User: My target is small ubiquitin-related modifier 2, or SUMO2, a protein that cells attach to other proteins to regulate them.

Target sequence: MADEKPKEGVKTENNDHINLKVAGQDGSVVQFKIKRHTPLSKLMKAYCERQGLTMRQIRFRFDGQPINETDTPAQLEMEDEDTIDVFQQQTGGHRI

Starting minibinder, 63 residues: PSEAEMREEVKQDVRVFKEFEREAREKGGLDGLMDMIINIKLMFSEMDPEMQVMFFEELRRQQ

Folding the sequences together gives this model.
Amino acid sequence: MADEKPKEGVKTENNDHINLKVAGQDGSVVQFKIKRHTPLSKLMKAYCERQGLTMRQIRFRFDGQPINETDTPAQLEMEDEDTIDVFQQQTGGHRI
Amino acid sequence: PSEAEMREEVKQDVRVFKEFEREAREKGGLDGLMDMIINIKLMFSEMDPEMQVMFFEELRRQQ
């Protein structure tokens, strides 16, 4: 009786890149390719540089949840072609 | 990391770069170019100088 092999010898470094899209509320989409263990703060900073924004002007969310600076795609279980959403920073909306 | 691990990672990085280059060309225009530039900066920010040299050598071999 041959036993079904339960494990593959998959011992790769985190060399896999995934495609992530960053969608702004203005309809813009910026595509990034980053490694699964790259801190998402690098992606967020690159987005700001590309768009001419600062980190204080916007918030990044994945699956409706805020992204922390130390989060990685692997930690958030992101998959290829996932989308990160960008929102304006809320600062208390009652003026009148 | 070992030299073999670095070499394998560099080959994957070159494959990813080629895929991204194609996708950026299909997107086209200034948007495609800007996406390519920022992704190159990100990719290189994670490489030490030796890996950067290996990347360019591998990229040239695949042209």
């Amino acid at each position: 009786m041959a036993d079904e092999k339960p494990k593959e010898g998959v011992k790769t470094e985190n060399n896999d890149h995934i495609n992530l899209k960053v969608a702004g509320q203005d309809g813009s989409v910026v595509q990034f390719k980053i490694k699964r263990h790259t801190p998402l703060s690098k992606l967020m900073k690159a987005y700001c540089e590309r768009q001419g924004l600062t980190m204080r002007q916007i918030r990044f969310r994945f699956d409706g949840q805020p992204i922390n600076e130390t989060d990685t795609p692997a930690q958030l279980e992101m998959e290829d072609e996932d989308t990160i959403d960008v929102f304006q920073q809320q600062t208390g909306g009652h003026r009148i | 990391p070992s030299e073999a691990e670095m070499r394998e990672e560099v080959k994957q990085d070159v494959r990813v770069f080629k895929e991204f280059e194609r996708e950026a060309r299909e997107k086209g225009g200034l948007d495609g170019l800007m996406d390519m530039i920022i992704n190159i900066k990100l990719m290189f920010s994670e490489m030490d100088p030796e890996m950067q040299v290996m990347f360019f050598e591998e990229l040239r071999r695949q042209q």

What site does the binder occupy?

Expert: Two binder helices lie against a target strand, running from Val29 to Lys35, and the neighbouring helix. The target offers a hydrophobic patch around Phe32 and Ile34, bordered by the positive charges of Lys33, Lys35, Lys42 and Arg50. Nothing here is measured: all structures and effects on binding are a model's predictions.

User: Each trial is compared with the parent, the best design so far. What does N39I do?

Expert: It is expected to reduce affinity sharply. The binder's Asn39, on its second helix, hydrogen-bonds to the backbone of target Gln31 and Lys33 and rests against Phe32. Isoleucine's side chain cannot form those bonds, which may be why the variant has no reliable placement on the target.

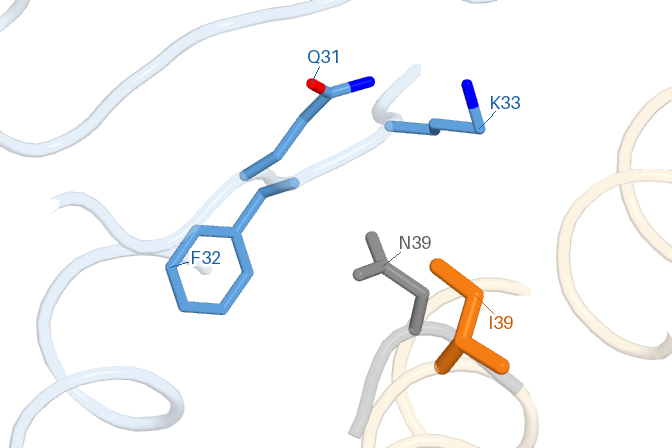
N39I beside target Gln31, Phe32 and Lys33, with the old side chain gray, the new one orange and target residues blue. Each close-up shows one of several predicted models, with close polar atoms joined by dashes; the text goes by what most predictions agree on, which may be fewer bonds.

User: What about D13E+D35M?

Expert: This pair is expected to reduce affinity. On the binder's first helix, Glu13 keeps the salt bridge to target Lys35 and adds a hydrogen bond to His17. On the second, Met35 leans on target Gln31, giving up aspartate's bond to that residue's backbone and its salt bridge to Arg50. Binder Asp31 also loses a backbone hydrogen bond with target Arg50. These losses plausibly outweigh the gain, though neither mutation is tested alone.

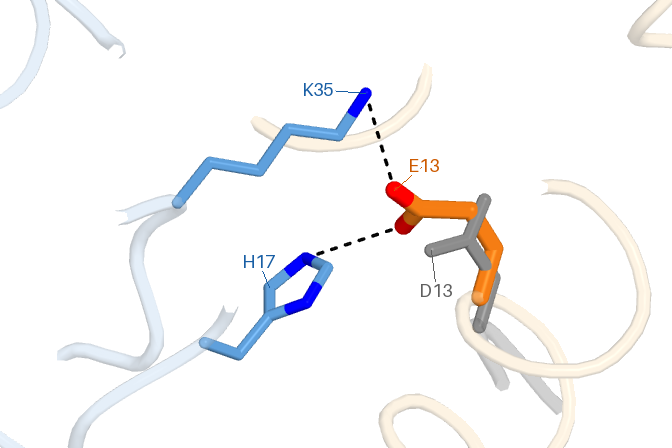
D13E with target His17 and Lys35.

User: And E9Q?

Expert: Predicted affinity is essentially unchanged. Glu9, on the binder's first helix, lies against target Lys35 and pairs with its charge, while glutamine only grazes it. The bridge may be dispensable because binder Asp13 engages the same lysine. The parent keeps Glu9.

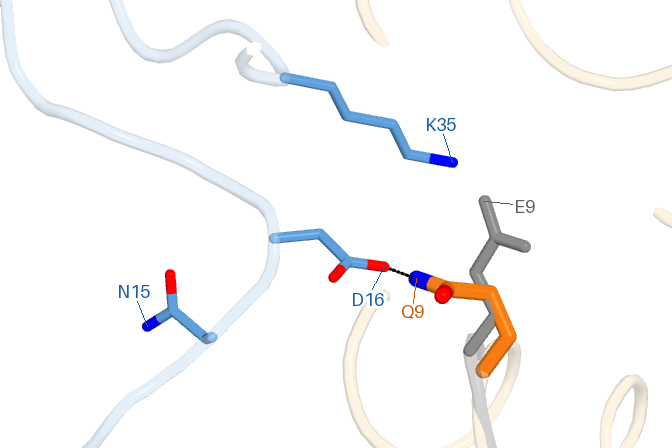
E9Q with target Asn15, Asp16 and Lys35.

User: How does I38R+S45P fare?

Expert: A large reduction in affinity is expected. In the binder's second helix, Ile38 sits against target Phe32, Ala46 and Arg50, while Ser45 hardly reaches target Lys42. The variant has no dependable bound structure. Arginine would bring positive charge near the target's Arg50, and proline could distort the helix, so either might be responsible.

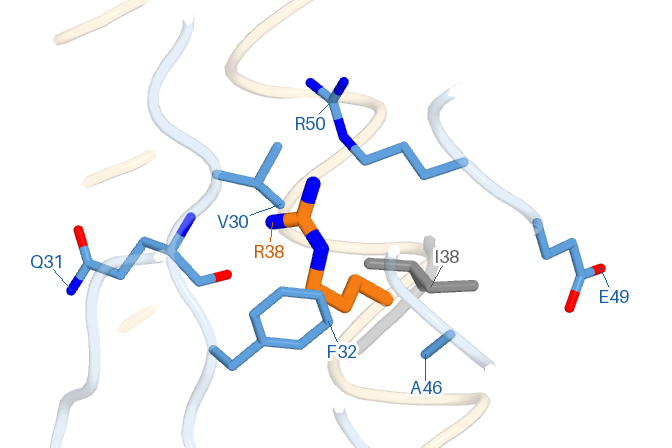
I38R laid onto the parent's pose, near target Phe32, Ala46, Glu49 and Arg50.

User: What happens with D13N+E46K?

Expert: Together they are expected to reduce affinity greatly. In the parent, Asp13 pairs with target Lys35, and Glu46 on the second helix touches and hydrogen-bonds to target Thr38. The variant cannot be placed with confidence. Removing two acids and adding a lysine probably suits this positive surface poorly, but each mutation's share is unknown.

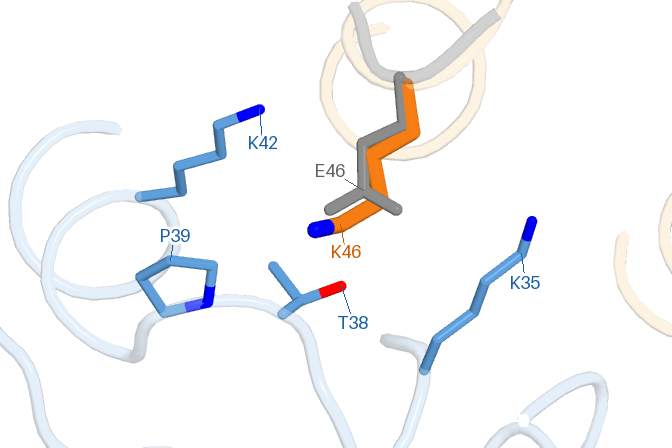
E46K laid onto the parent's pose, near target Lys35, Thr38, Pro39 and Lys42.

User: What does N39F do?

Expert: It is expected to reduce affinity. The binder's new ring rests on target Lys33 but lacks asparagine's bonds to the strand backbone. Binder Ser45 gains a hydrogen bond to target Lys42, apparently too little to compensate.

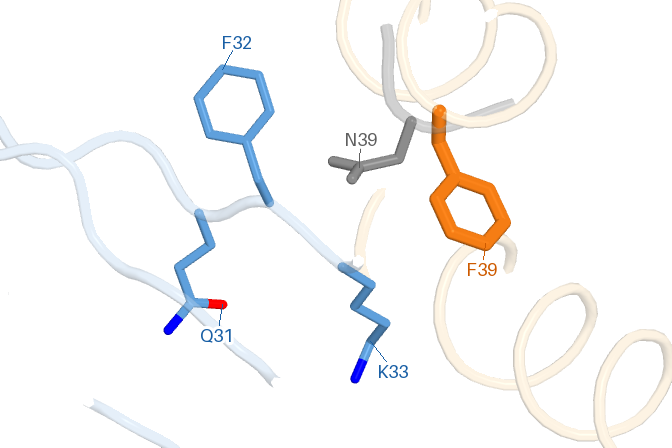
N39F with target Gln31, Phe32 and Lys33.

User: And Q12L+N39V?

Expert: Expected affinity is much reduced. Gln12, on the binder's first helix, only brushes target Asn15 and Asp16, whereas binder Asn39 bonds to the strand. No trustworthy pose emerges. Valine is the likelier cause, being nonpolar and branched near the backbone like isoleucine, though this trial does not isolate it.

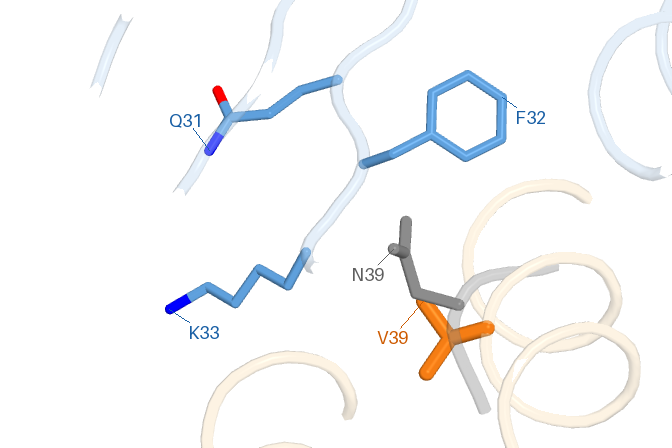
N39V with target Gln31, Phe32 and Lys33.

User: What comes of K27Y+L42W?

Expert: These mutations are expected to reduce affinity severely. Lys27, on the binder's first helix, hydrogen-bonds to the backbone of target Val29, although it sits near the like charge of Arg50. Leu42, on the second, nestles against target Ile34 and Lys42. The variant's placement is uncertain. Tryptophan may be too bulky there, and losing the lysine's bond could also contribute.

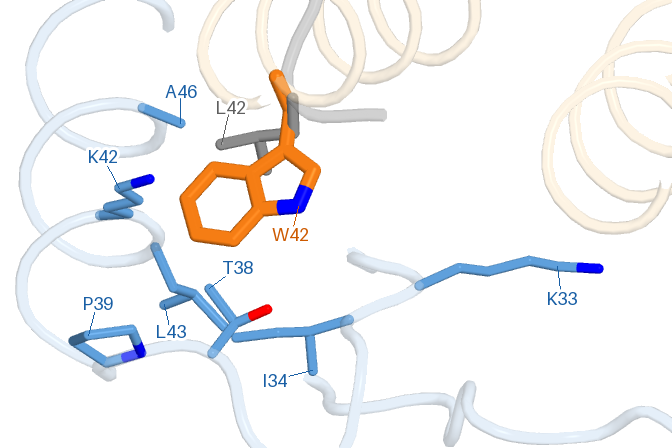
L42W among target Ile34, Thr38, Lys42 and Leu43.

User: How about D13W+E19Y?

Expert: Little change in affinity is expected. On the binder's first helix, Trp13 trades the salt bridge with target Lys35 for packing against His17 and Lys35. Binder Glu19 scarcely meets target Lys33, whereas Tyr19 lies against it and Gln31, hydrogen-bonding to the latter. Binder Phe20 gains contact with target Gln31 and Phe32, but binder Glu23 loses its bridge to target Lys33. Gains and losses seem to cancel, and the parent stays.

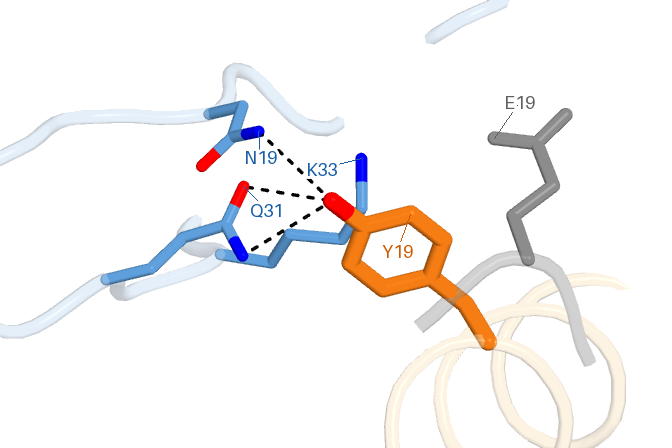
E19Y with target Asn19, Gln31 and Lys33.

User: What is the effect of L42N?

Expert: It is expected to reduce affinity by a wide margin. The binder's leucine contacts target Ile34 and Lys42, and with asparagine no convincing complex is predicted. The two side chains are similar in size, which suggests that this spot needs hydrophobic character.

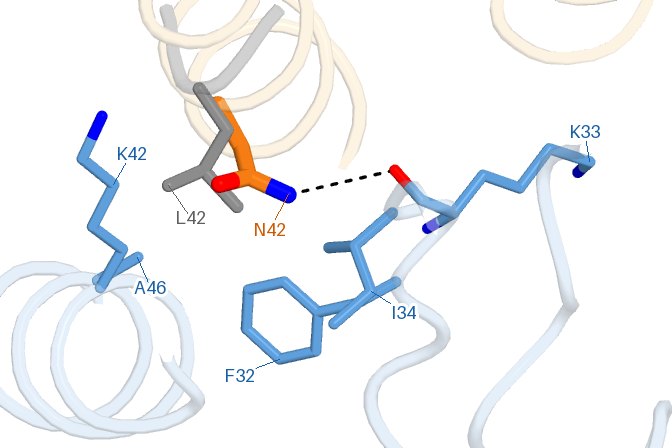
L42N with target Phe32, Ile34, Lys42 and Ala46.

User: And E8T?

Expert: Affinity is expected to stay about level. Neither glutamate nor threonine at this position in the binder's first helix makes lasting contact with the target. The mutation is not carried forward.

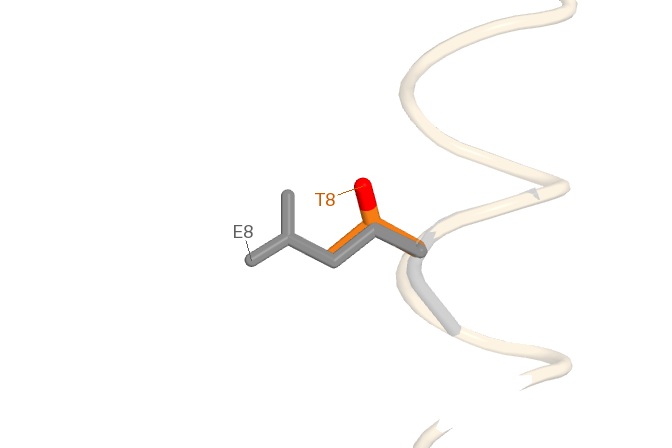
E8T with the old binder laid onto the new pose and no target residue close enough to draw.

User: What does E5N+N39H give?

Expert: A reduction in affinity is expected. Binder position 5, on the first helix, has no stable target contact before or after. Binder His39 touches target Lys33 and retains the bond to its backbone, but loses the Gln31 bond and the Phe32 contact. Binder Asp31's backbone hydrogen bond with target Arg50 also goes. Histidine seems only a partial substitute for asparagine, though it is not tested alone.

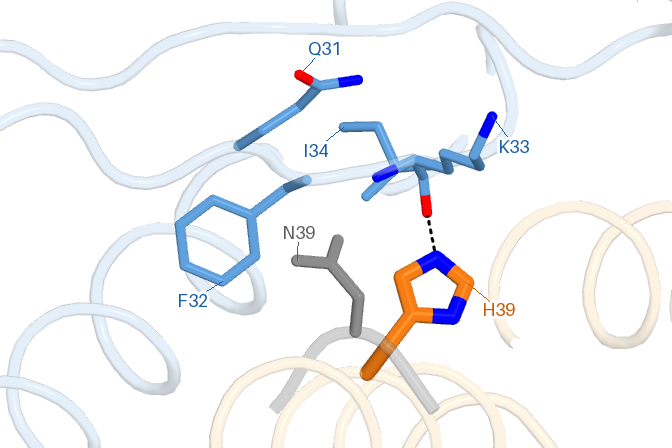
N39H with target Gln31, Phe32, Lys33 and Ile34.

User: What about F20I+E21V?

Expert: This pair is expected to enhance affinity greatly, and it becomes the parent. Both positions are on the binder's first helix. Ile20 rests on target Lys33 as phenylalanine does, and position 21 has no persistent target contact in either form. The contacts do not explain the gain, and neither mutation can be credited alone.

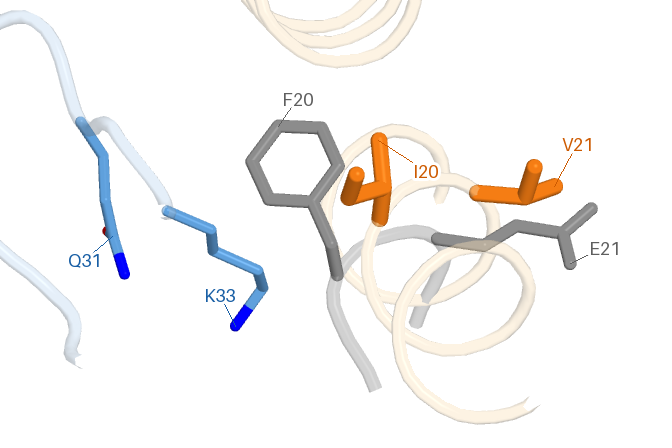
F20I+E21V with target Gln31 and Lys33.

User: How does I38A fare on that parent?

Expert: It is expected to enhance affinity and is carried forward. The binder's Ile38 touches target Phe32, Ala46, Glu49 and Arg50, of which alanine keeps Phe32 and Arg50. Elsewhere, binder Glu23 gains a hydrogen bond to target Gln31, binder Leu42 reaches target Leu43, and binder Ser45 forms a backbone hydrogen bond with target Lys42. Alanine favors helices and may let this one settle more comfortably.

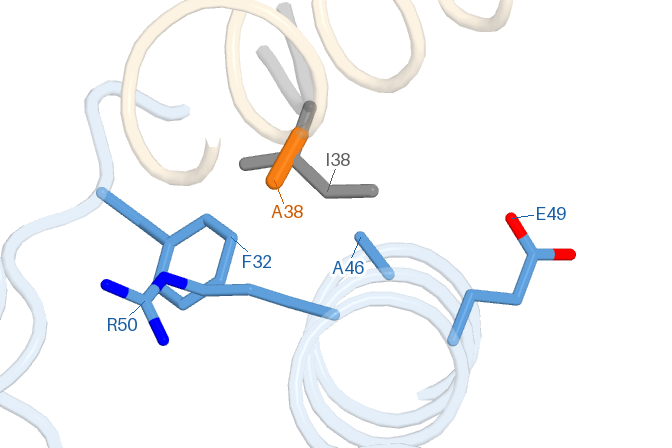
I38A with target Phe32, Ala46, Glu49 and Arg50.

User: And A38Y?

Expert: No appreciable shift in affinity is expected, so alanine stays. The binder's Tyr38 lies against target Glu49 and Arg50 instead of Phe32 and Arg50. Since a large ring is tolerated, size alone cannot explain alanine's advantage over isoleucine. Branching next to the backbone, which alanine and tyrosine both lack, may matter more.

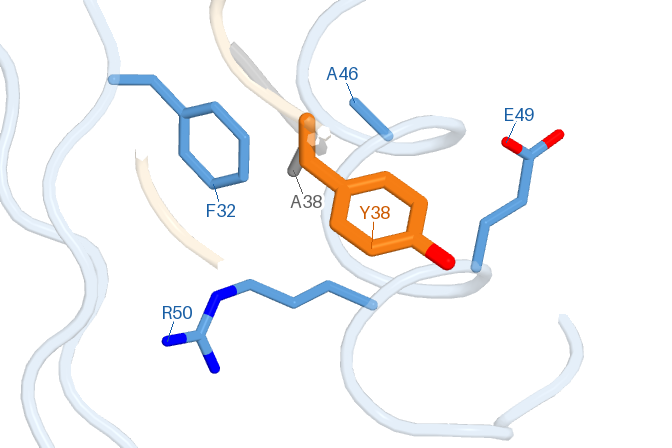
A38Y with target Phe32, Ala46, Glu49 and Arg50.

User: What happens with D35P+K41N?

Expert: The combination is expected to reduce affinity. On the binder's second helix, Asp35 bridges to target Arg50 and Lys41 to target Glu49, and neither replacement holds a contact. Hydrogen bonds from binder Glu23 and Asp31 to target Gln31 and Arg50 also disappear. Binder Asn39 gains packing against target Lys33, and binder Lys27 no longer sits near the target's Arg50, but these changes seem insufficient. The lost bridges, or proline's strain on the helix, could account for the result.

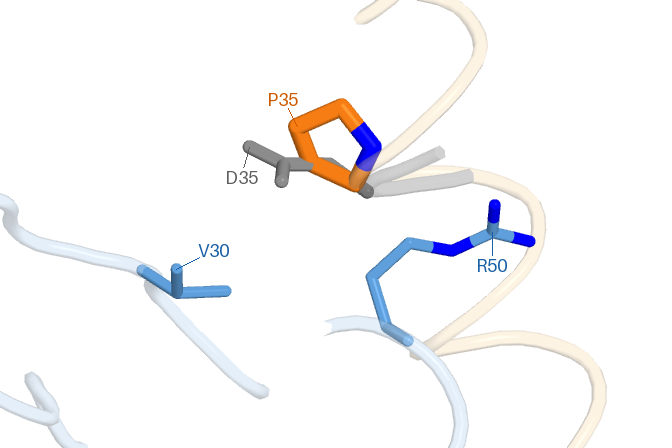
D35P with target Val30 and Arg50.

User: What does K18R do?

Expert: It leaves expected affinity much as it is. The swap preserves a positive charge on the binder's first helix, where neither side chain steadily engages the target. The parent is retained.

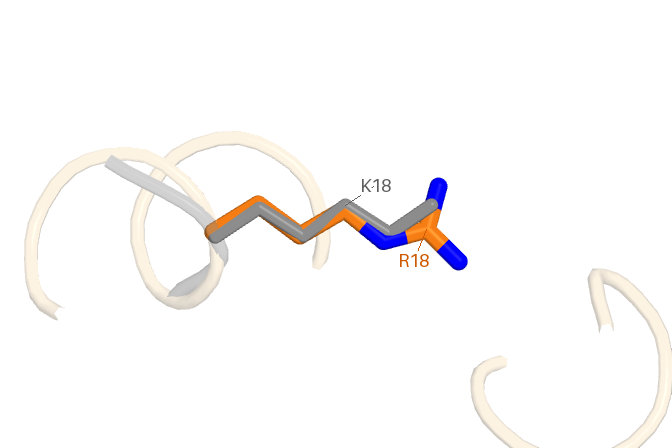
K18R, with no target residue close enough to draw.

User: Which design ranks highest, and what does this target want from a binder?

Expert: The best design carries F20I+E21V+I38A, which together are expected to enhance affinity greatly over the start. Its interface is predicted with confidence.

Final sequence: PSEAEMREEVKQDVRVFKEIVREAREKGGLDGLMDMIANIKLMFSEMDPEMQVMFFEELRRQQ

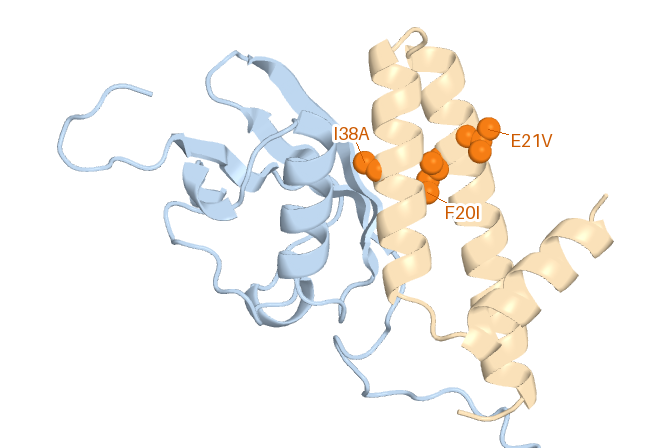
The whole final complex, with the target pale blue, the binder pale orange and the side chains that differ from the start as orange spheres.

The predictions favor an interface centred on the binder's second helix. Asn39 bonds to the target's strand backbone and outranks every replacement tried. Binder Leu42 supplies a medium-sized hydrophobic side chain for target Phe32, Ile34, Lys42 and Leu43. At binder position 38, alanine is preferred to isoleucine, with tyrosine about as good as alanine. On the first helix, Ile20 and Val21 are favored as a pair.

Around that core, the favored designs match the target's charges: binder Asp31 and Asp35 face target Arg50, binder Glu23 faces target Lys33, and binder Lys41 faces target Glu49. Binder Glu46 adds hydrogen bonds around target Thr38. The binder's acids at 9 and 13 appear individually replaceable, and positions 8 and 18 tolerate the swaps tried.

The predictions argue most directly against a nonpolar residue at binder position 39 or asparagine at 42. Less certainly, because those mutations come in pairs, they also discourage proline in the second helix, tryptophan at 42 and extra positive charge facing this already positive site.